Q: Here is the target, a cytochrome c biogenesis protein from Veronia, or possibly one domain of it: MAKNTLPSDSEKFAVVFTTYSDDAMGKLLIHTLLEEKWAACIQVYPVQSFYNWQGEIQSDDEKLVLIKTRRALFDGLCARILSLHSYEVPEIVMLPVMDGAADYLEWIKTNCRQA

And here is the starting nanobody: QVQLQESGGGLVQAGGSLRLSCVASGRGIILRQWVWFRQAPGKERKFVAAIVGEFIIYAESVKGRFTISRDNAKNTVHLQMNSLKPEDTAVYYCHSFIEEVLQQYWGKGTQVTVSS

Predicted structure:
Amino acid sequence: MAKNTLPSDSEKFAVVFTTYSDDAMGKLLIHTLLEEKWAACIQVYPVQSFYNWQGEIQSDDEKLVLIKTRRALFDGLCARILSLHSYEVPEIVMLPVMDGAADYLEWIKTNCRQA
Amino acid sequence: QVQLQESGGGLVQAGGSLRLSCVASGRGIILRQWVWFRQAPGKERKFVAAIVGEFIIYAESVKGRFTISRDNAKNTVHLQMNSLKPEDTAVYYCHSFIEEVLQQYWGKGTQVTVSS
């Protein structure tokens, strides 16, 4: 099969990161994103976050959320997360997937909404 | 166009109950997601309860006291709030999302005030 990386942005993939601290809000986010097919898979890791806020270093226990999705969906996914998230400025960052096992990438494609 | 309208707010003493309703108006809609948020003065908006497809999710602070339910025939979601506490004082907002048009909708909110 010819590799179609150059001409097709529709075949590009991403891992999108966000965080939450409240488990109920996290369940809302995760179920919403999967039910509406913004994501094929969501993985969650406990993390300790450190950051500057209002001139002081803060520390929080949070969950880091890894969202496996199609790159073309990022704008809609980001808007959906913002509509639900309790933080006024939530962390939402996209990392491109540069390559992956073909069957796994196809699985992401078939389990996400069309852009 | 879909519009959401909350009702049922008011003043109640601690330990009391209120039942909020949110009615969706629009043609031929079936909403599969209903979310209640609340916002106290000077604080960030917080999640309260949701129906997402067949799943029901509650914030920890309201579990056992609040019950969310829906009536699809009337395009309405309800929030039964029992054993109310002063900490529940807030404006309560109804929120939904329609996948087919990728649009989110918010009500204007209804005030709930719980006096001690």

Where do they meet?

A: On a mostly helical surface. With each chain numbered sequentially, not by an antibody scheme, the binder's CDR2 and framework Phe47 cover the target around Ala24, Lys27, Leu28 and His31. CDR3 lies against target Glu36, Trp38, Arg80 and Ser83. All structures and outcomes here are computed, not measured.

Q: The start is our first reference, the running best that each round builds on. What about arginine in place of Ala50 and glutamate in place of Leu102?

A: They are predicted to destabilize the complex greatly, and no reliable pose emerges. Binder Ala50 grazes target Leu28, and binder Leu102 rests on target Trp38. Both mutations put charge beside nonpolar side chains, probably a poor match.

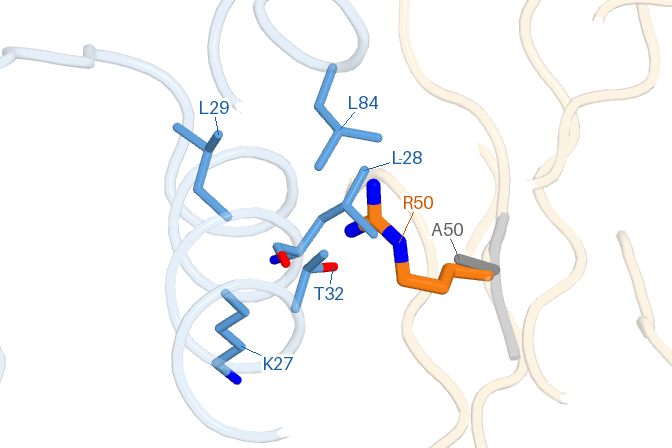
Arginine in place of Ala50, overlaid on the reference pose near target Leu28 and Thr32, with the old side chain gray, the new orange and the target blue. Dashes in these pictures mark polar contacts in a single prediction; the text counts only contacts that most of the models share.

Q: And aspartate in place of Ala59, with glutamate in place of Phe97?

A: Strong destabilization is predicted, with the pose uncertain. Binder Ala59 only brushes target Ala24, but Phe97, in CDR3, lies against target Glu36 and Arg80. Glutamate there gives up the ring and may repel Glu36.

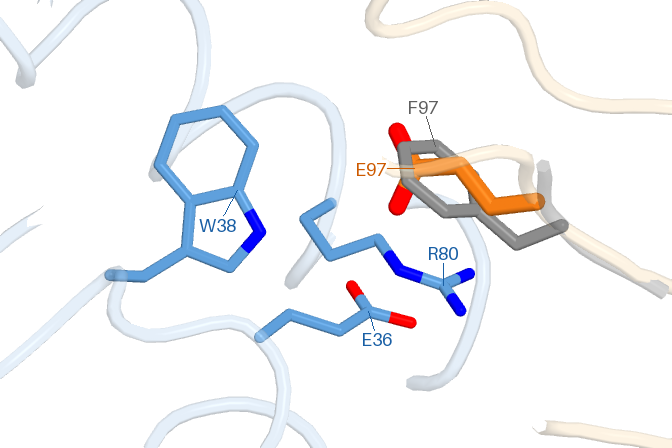
Glutamate in place of Phe97, near target Glu36, Trp38 and Arg80.

Q: How about tyrosine in place of Phe55 and leucine in place of Phe97?

A: Predicted stability is about unchanged, so the reference stays. Tyrosine keeps the contact with target His31, while leucine keeps target Arg80 and loses Glu36. A nonaromatic hydrophobic side chain seems tolerable at 97 in this setting.

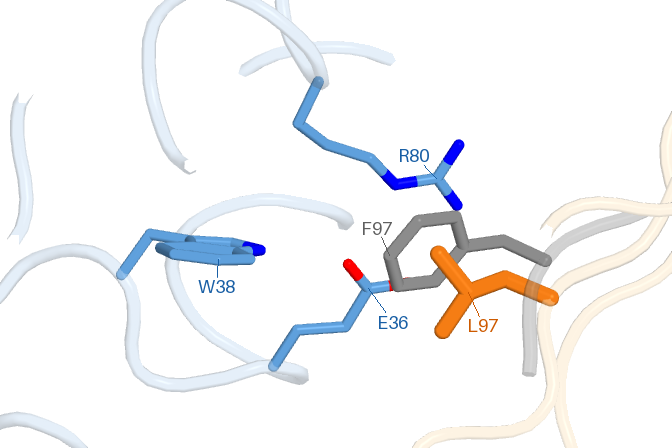
Leucine in place of Phe97, near target Glu36, Trp38 and Arg80.

Q: Phenylalanine in place of Ile57, with aspartate in place of Phe97?

A: This pair is predicted to destabilize the complex, leaving its geometry unsettled. Binder Ile57 fits against target Lys27, Leu28 and His31, where a ring may be too bulky. Aspartate would bring like charge toward target Glu36.

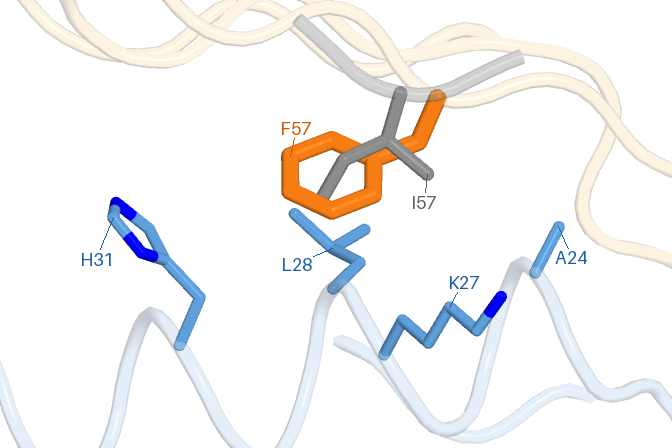
Phenylalanine in place of Ile57, near target Lys27, Leu28 and His31.

Q: What of valine in place of Leu31 and glutamate in place of Gln33, both in CDR1?

A: They are predicted to stabilize the complex, and this becomes the reference. Binder position 33 trades hydrogen bonds to target Thr32 and Arg80 for a salt bridge with Arg80, plausibly outweighing repulsion from target Glu36. Binder position 31 has no steady contact either way, though an indirect effect remains possible. The pose also shifts: binder Ala50 and Val52 take over from Val35 against target Leu28, and binder Phe37 moves from target Leu84 to Ser86.

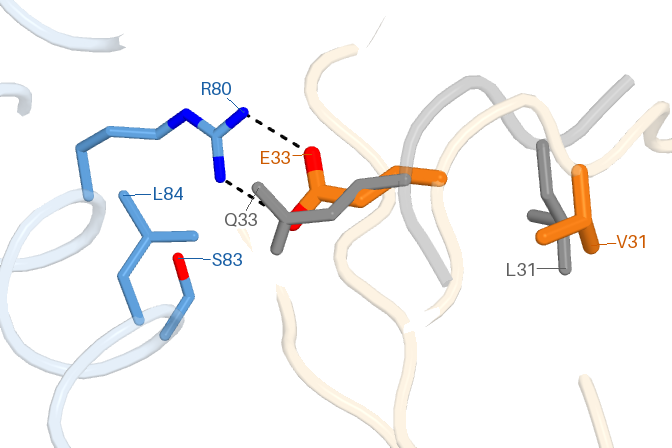
Glutamate in place of Gln33 and valine in place of Leu31, with the old binder overlaid on the new pose, and target Arg80, Ser83 and Leu84.

Q: Tyrosine in place of both His95 and Leu102?

A: The prediction is marked destabilization, without a dependable pose. Binder His95 sits against target Ser83 and hydrogen-bonds to its backbone, while binder Leu102 now skims target Gly76 and Ala79. The larger side chains may not fit.

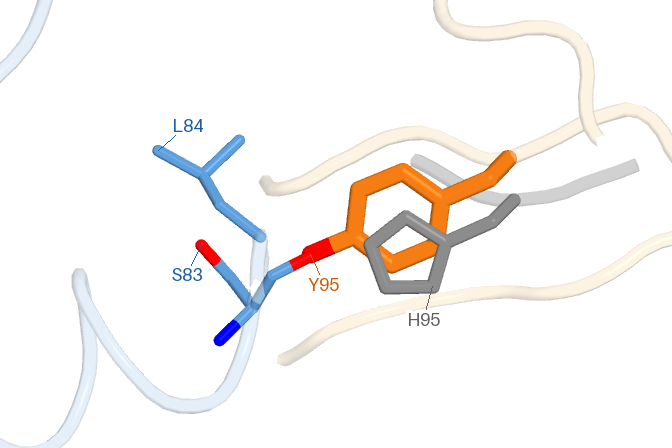
Tyrosine in place of His95, near target Ser83 and Leu84.

Q: Glutamate in place of Ile57, with asparagine in place of His95?

A: These are predicted to stabilize the complex, and both enter the reference. Binder Glu57 still touches target Ala24, lets go of Leu28 and forms a salt bridge with Lys27, which binder Phe55 now also contacts. Asparagine loses the hydrogen bond to target Ser83. The new charge pair is a plausible cause, but neither mutation appears alone.

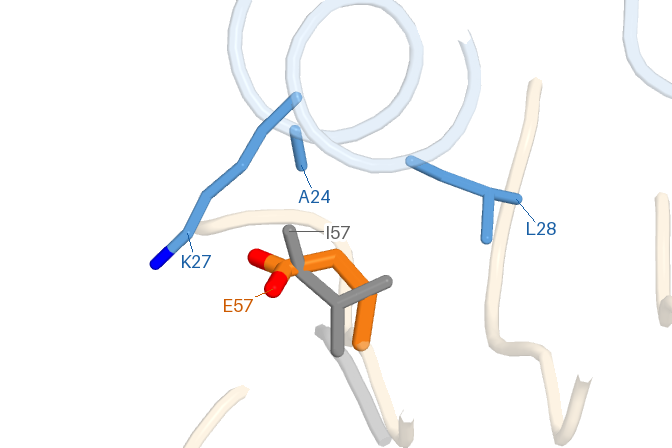
Glutamate in place of Ile57, near target Ala24, Lys27 and Leu28.

Q: What happens with leucine in place of Phe55 and isoleucine in place of Phe97?

A: A large destabilization is predicted. Leucine loses target Lys27, and isoleucine loses target Ala79 and Arg80, keeping Ser83. The salt bridge from binder Glu99 to target Arg113 also goes. These smaller side chains apparently cannot cover what the rings do.

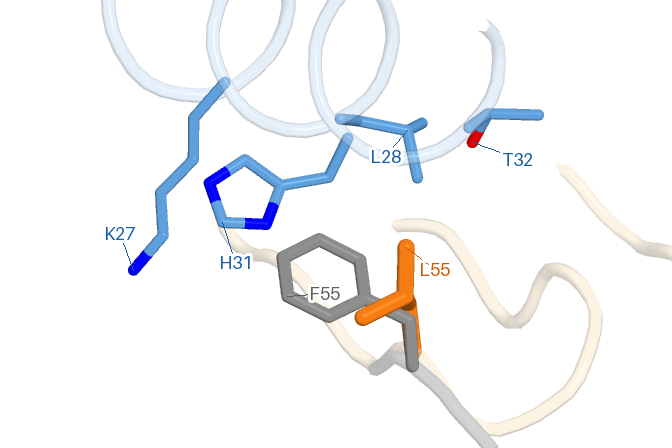
Leucine in place of Phe55, near target Lys27, Leu28 and His31.

Q: Aspartate in place of Val52 and asparagine in place of Phe97?

A: They are predicted to destabilize the complex severely, and the binder cannot be placed with confidence. Binder Val52 covers target Leu28, and binder Phe97 spans target Ala79, Arg80 and Ser83. Burying polar groups there probably costs hydration for little return.

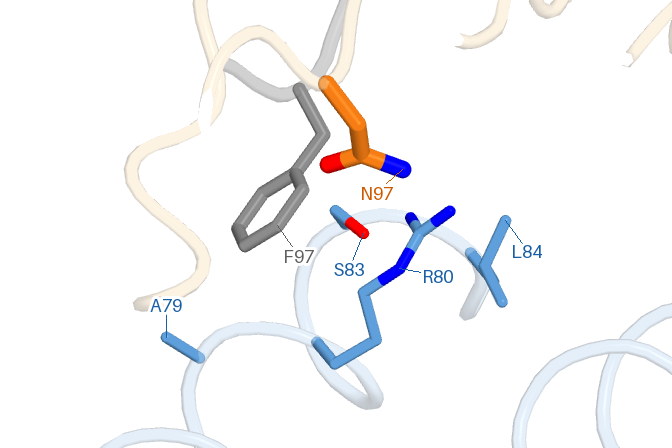
Asparagine in place of Phe97, overlaid on the reference pose near target Ala79, Arg80 and Ser83.

Q: And glycine in place of Ala50, with leucine in place of Tyr58?

A: The round is predicted to be roughly neutral, and neither is kept. Glycine loosens the contact with target Leu28, while position 58 only grazes target Ala24 either way. Binder Glu57 loses its salt bridge, perhaps offset by new packing against target Asp22, Lys27 and Thr32.

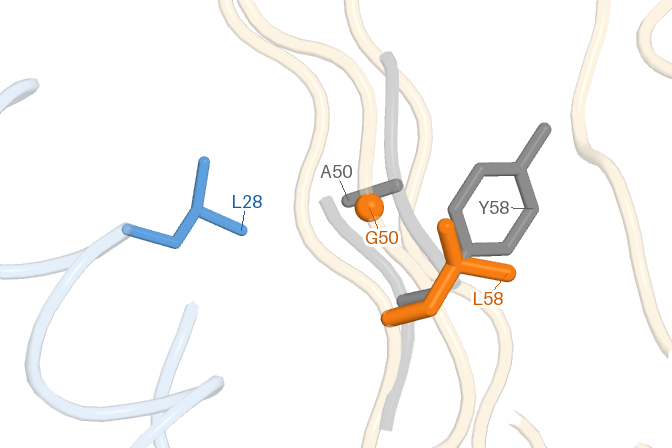
Glycine in place of Ala50 and leucine in place of Tyr58, with target Leu28.

Q: Valine in place of Tyr58 and tyrosine in place of Phe97?

A: Destabilization is the prediction. Position 58 stays marginal, but binder Tyr97 loses target Ala79, and binder Leu102 leaves target Trp38. The added hydroxyl may disturb how CDR3 sits.

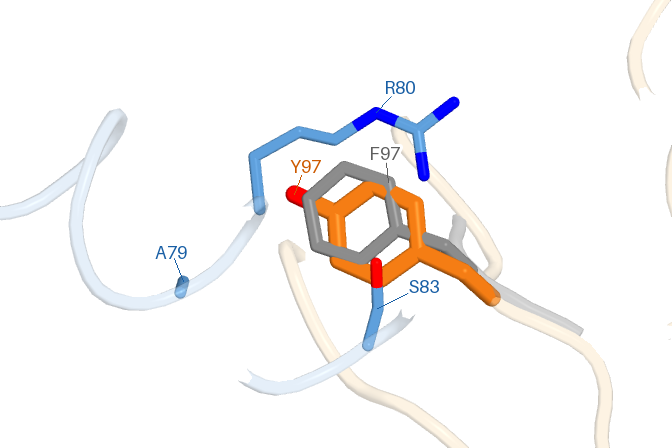
Tyrosine in place of Phe97, near target Ala79, Arg80 and Ser83.

Q: How about glutamate in place of Phe97 and valine in place of Gln104?

A: These are predicted to destabilize the complex heavily, with no trustworthy pose. Both original side chains lean on target Ser83. Although target Arg80 is positive, it seems to suit a packing partner at 97 better than an acid.

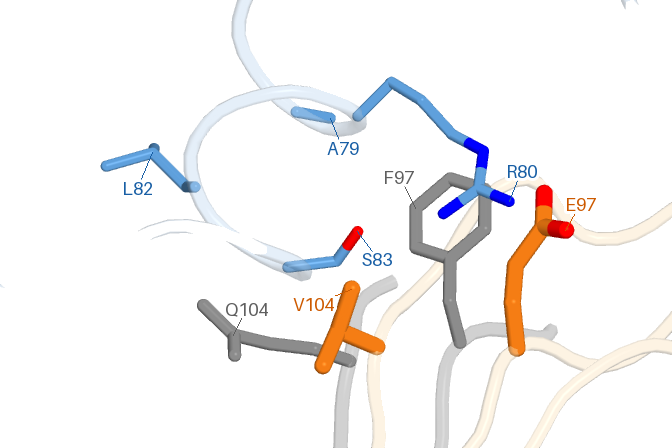
Glutamate in place of Phe97 and valine in place of Gln104, near target Arg80 and Ser83.

Q: Glutamine back in place of Glu33, with tyrosine in place of Phe97?

A: The pair is predicted to destabilize the complex. Glutamine hydrogen-bonds to target Arg80 and the Ser83 backbone and touches Leu84, but forfeits the salt bridge. Tyrosine again loses target Ala79. Either loss could matter.

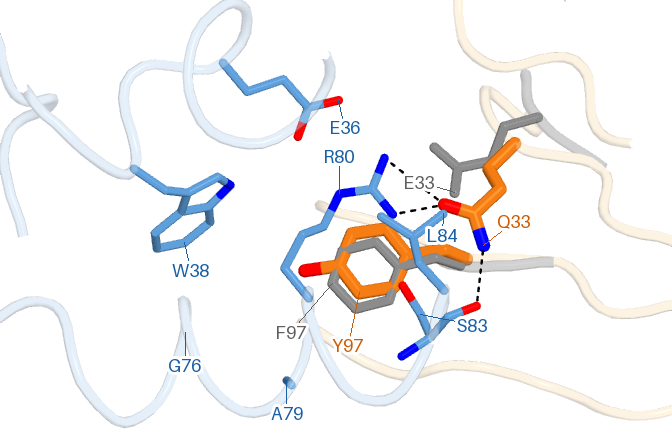
Glutamine in place of Glu33 and tyrosine in place of Phe97, near target Ala79, Arg80 and Ser83.

Q: Tryptophan in place of both Glu33 and Glu99?

A: Predicted destabilization is large. In a shifted pose, binder Trp33 meets target Leu28, Thr32 and Leu84, and binder Trp99 meets target Glu36 and Arg113. That packing apparently cannot replace the salt bridges to target Arg80 and Arg113 and the lost framework contacts with target His85 and Ser86.

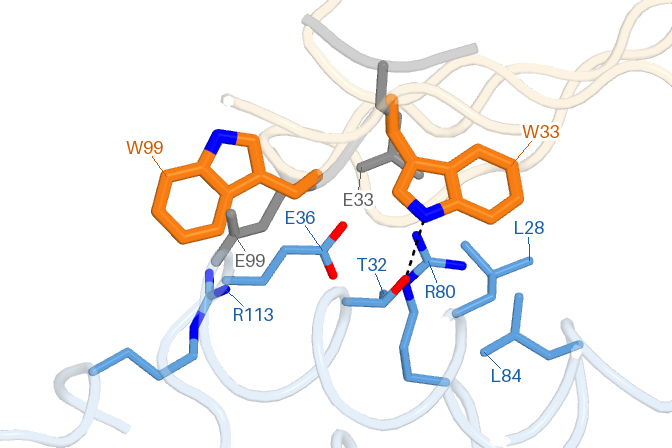
Tryptophan in place of Glu33 and Glu99, with the old binder overlaid on the new pose, near target Thr32, Arg80 and Arg113.

Q: Isoleucine in place of Val35 and proline in place of Ala50?

A: They are predicted to destabilize the complex sharply. The contacts don't explain it: isoleucine gains packing against target Leu84, and proline keeps target Leu28. Proline might strain the binder's backbone.

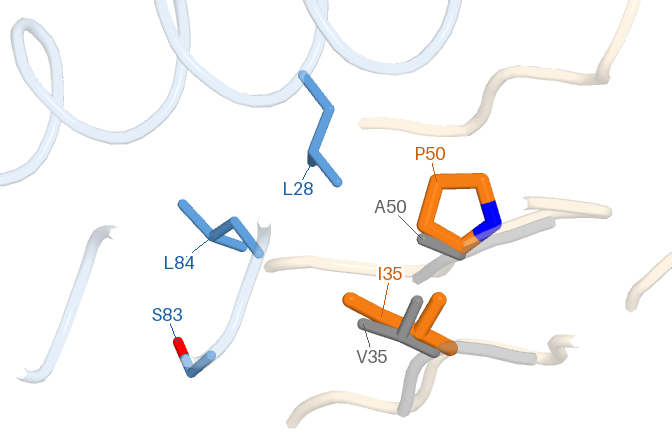
Isoleucine in place of Val35 and proline in place of Ala50, near target Leu28 and Leu84.

Q: What about aspartate in place of Phe97 and glutamine in place of Glu99?

A: Severe destabilization is predicted, and the pose is unresolved. The binder gives up both the ring against target Ala79, Arg80 and Ser83 and the charge paired with target Arg113, which probably leaves CDR3 poorly anchored.

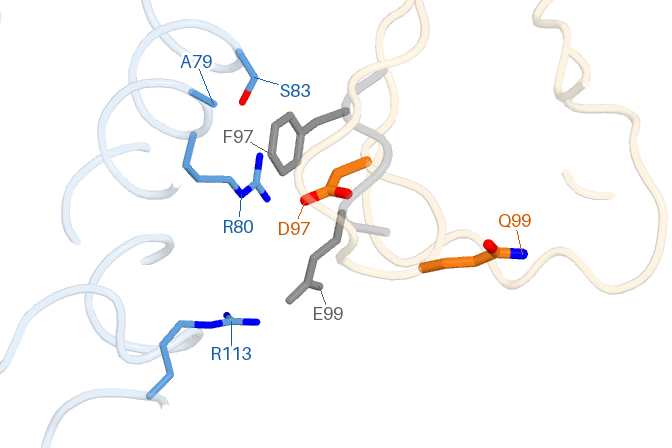
Aspartate in place of Phe97 and glutamine in place of Glu99, near target Arg80 and Arg113.

Q: Glycine in place of Ala59, with tyrosine in place of Phe97?

A: This is predicted to destabilize the complex greatly, for no reason the contacts reveal. Tyrosine retains target Ala79, Arg80 and Ser83, and glycine brushes target Asp22 as well as Ala24. Added backbone flexibility or a poorly accommodated hydroxyl might contribute.

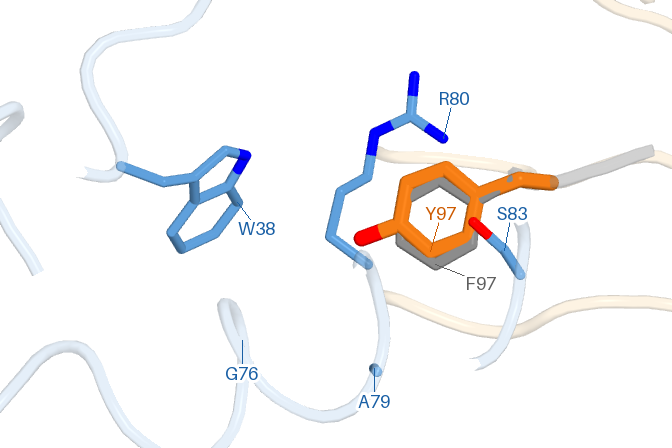
Tyrosine in place of Phe97, near target Trp38, Ala79, Arg80 and Ser83.

Q: Tyrosine in place of Phe55, with methionine in place of Leu102?

A: Together they are predicted to stabilize the complex, giving a new reference. Methionine keeps target Trp38 and adds Gly76; tyrosine keeps target Leu28 and His31 but leaves Lys27. Binder Glu57 exchanges its salt bridge for packing against target Lys27 and Leu28. Since Tyr55 also appears in a neutral round, methionine's flexible reach may be what helps, though nothing isolates it.

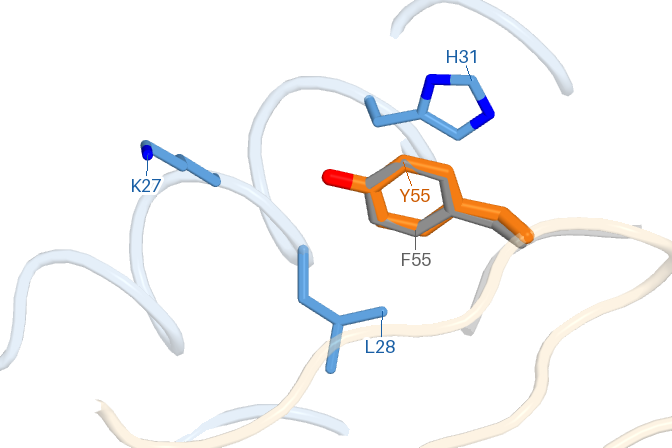
Tyrosine in place of Phe55, near target Lys27, Leu28 and His31.

Q: Which design is best overall?

A: That reference, predicted to form a far more stable complex than the start: QVQLQESGGGLVQAGGSLRLSCVASGRGIIVREWVWFRQAPGKERKFVAAIVGEYIEYAESVKGRFTISRDNAKNTVHLQMNSLKPEDTAVYYCNSFIEEVMQQYWGKGTQVTVSS

It carries Val31, Glu33, Tyr55, Glu57, Asn95 and Met102, and its interface is modelled with confidence.

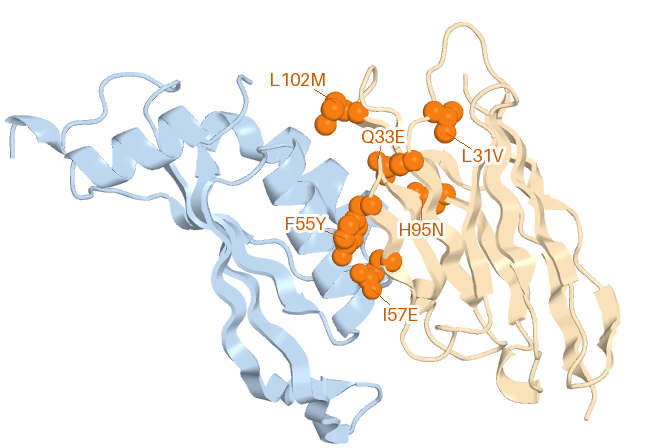
The final complex, with the target pale blue, the binder pale orange and side chains that differ from the start as orange spheres.

Q: So what does this target want from a binder?

A: The predictions favor well-placed acids around nonpolar packing. Binder Glu33 pairs with target Arg80, and binder Glu99 with target Arg113. Binder Glu57 suits the area around target Lys27, though that salt bridge comes and goes.

Target Leu28 is best covered by compact side chains at binder positions 50 and 52 and rings at 47 and 55, while binder Phe37 rests on target His85 and Ser86. In CDR3, the predictions favor phenylalanine at 97 against target Ala79, Arg80 and Ser83, and a flexible hydrophobic residue at 102 beside target Trp38.

They disfavor charge at 50, 52 or 102, proline at 50, and bulky rings replacing the acids at 33 and 99. At 97, acids, asparagine, tyrosine and isoleucine all accompany predicted losses, and only leucine appears tolerated. Because the mutations come in pairs, each single-position preference remains an inference.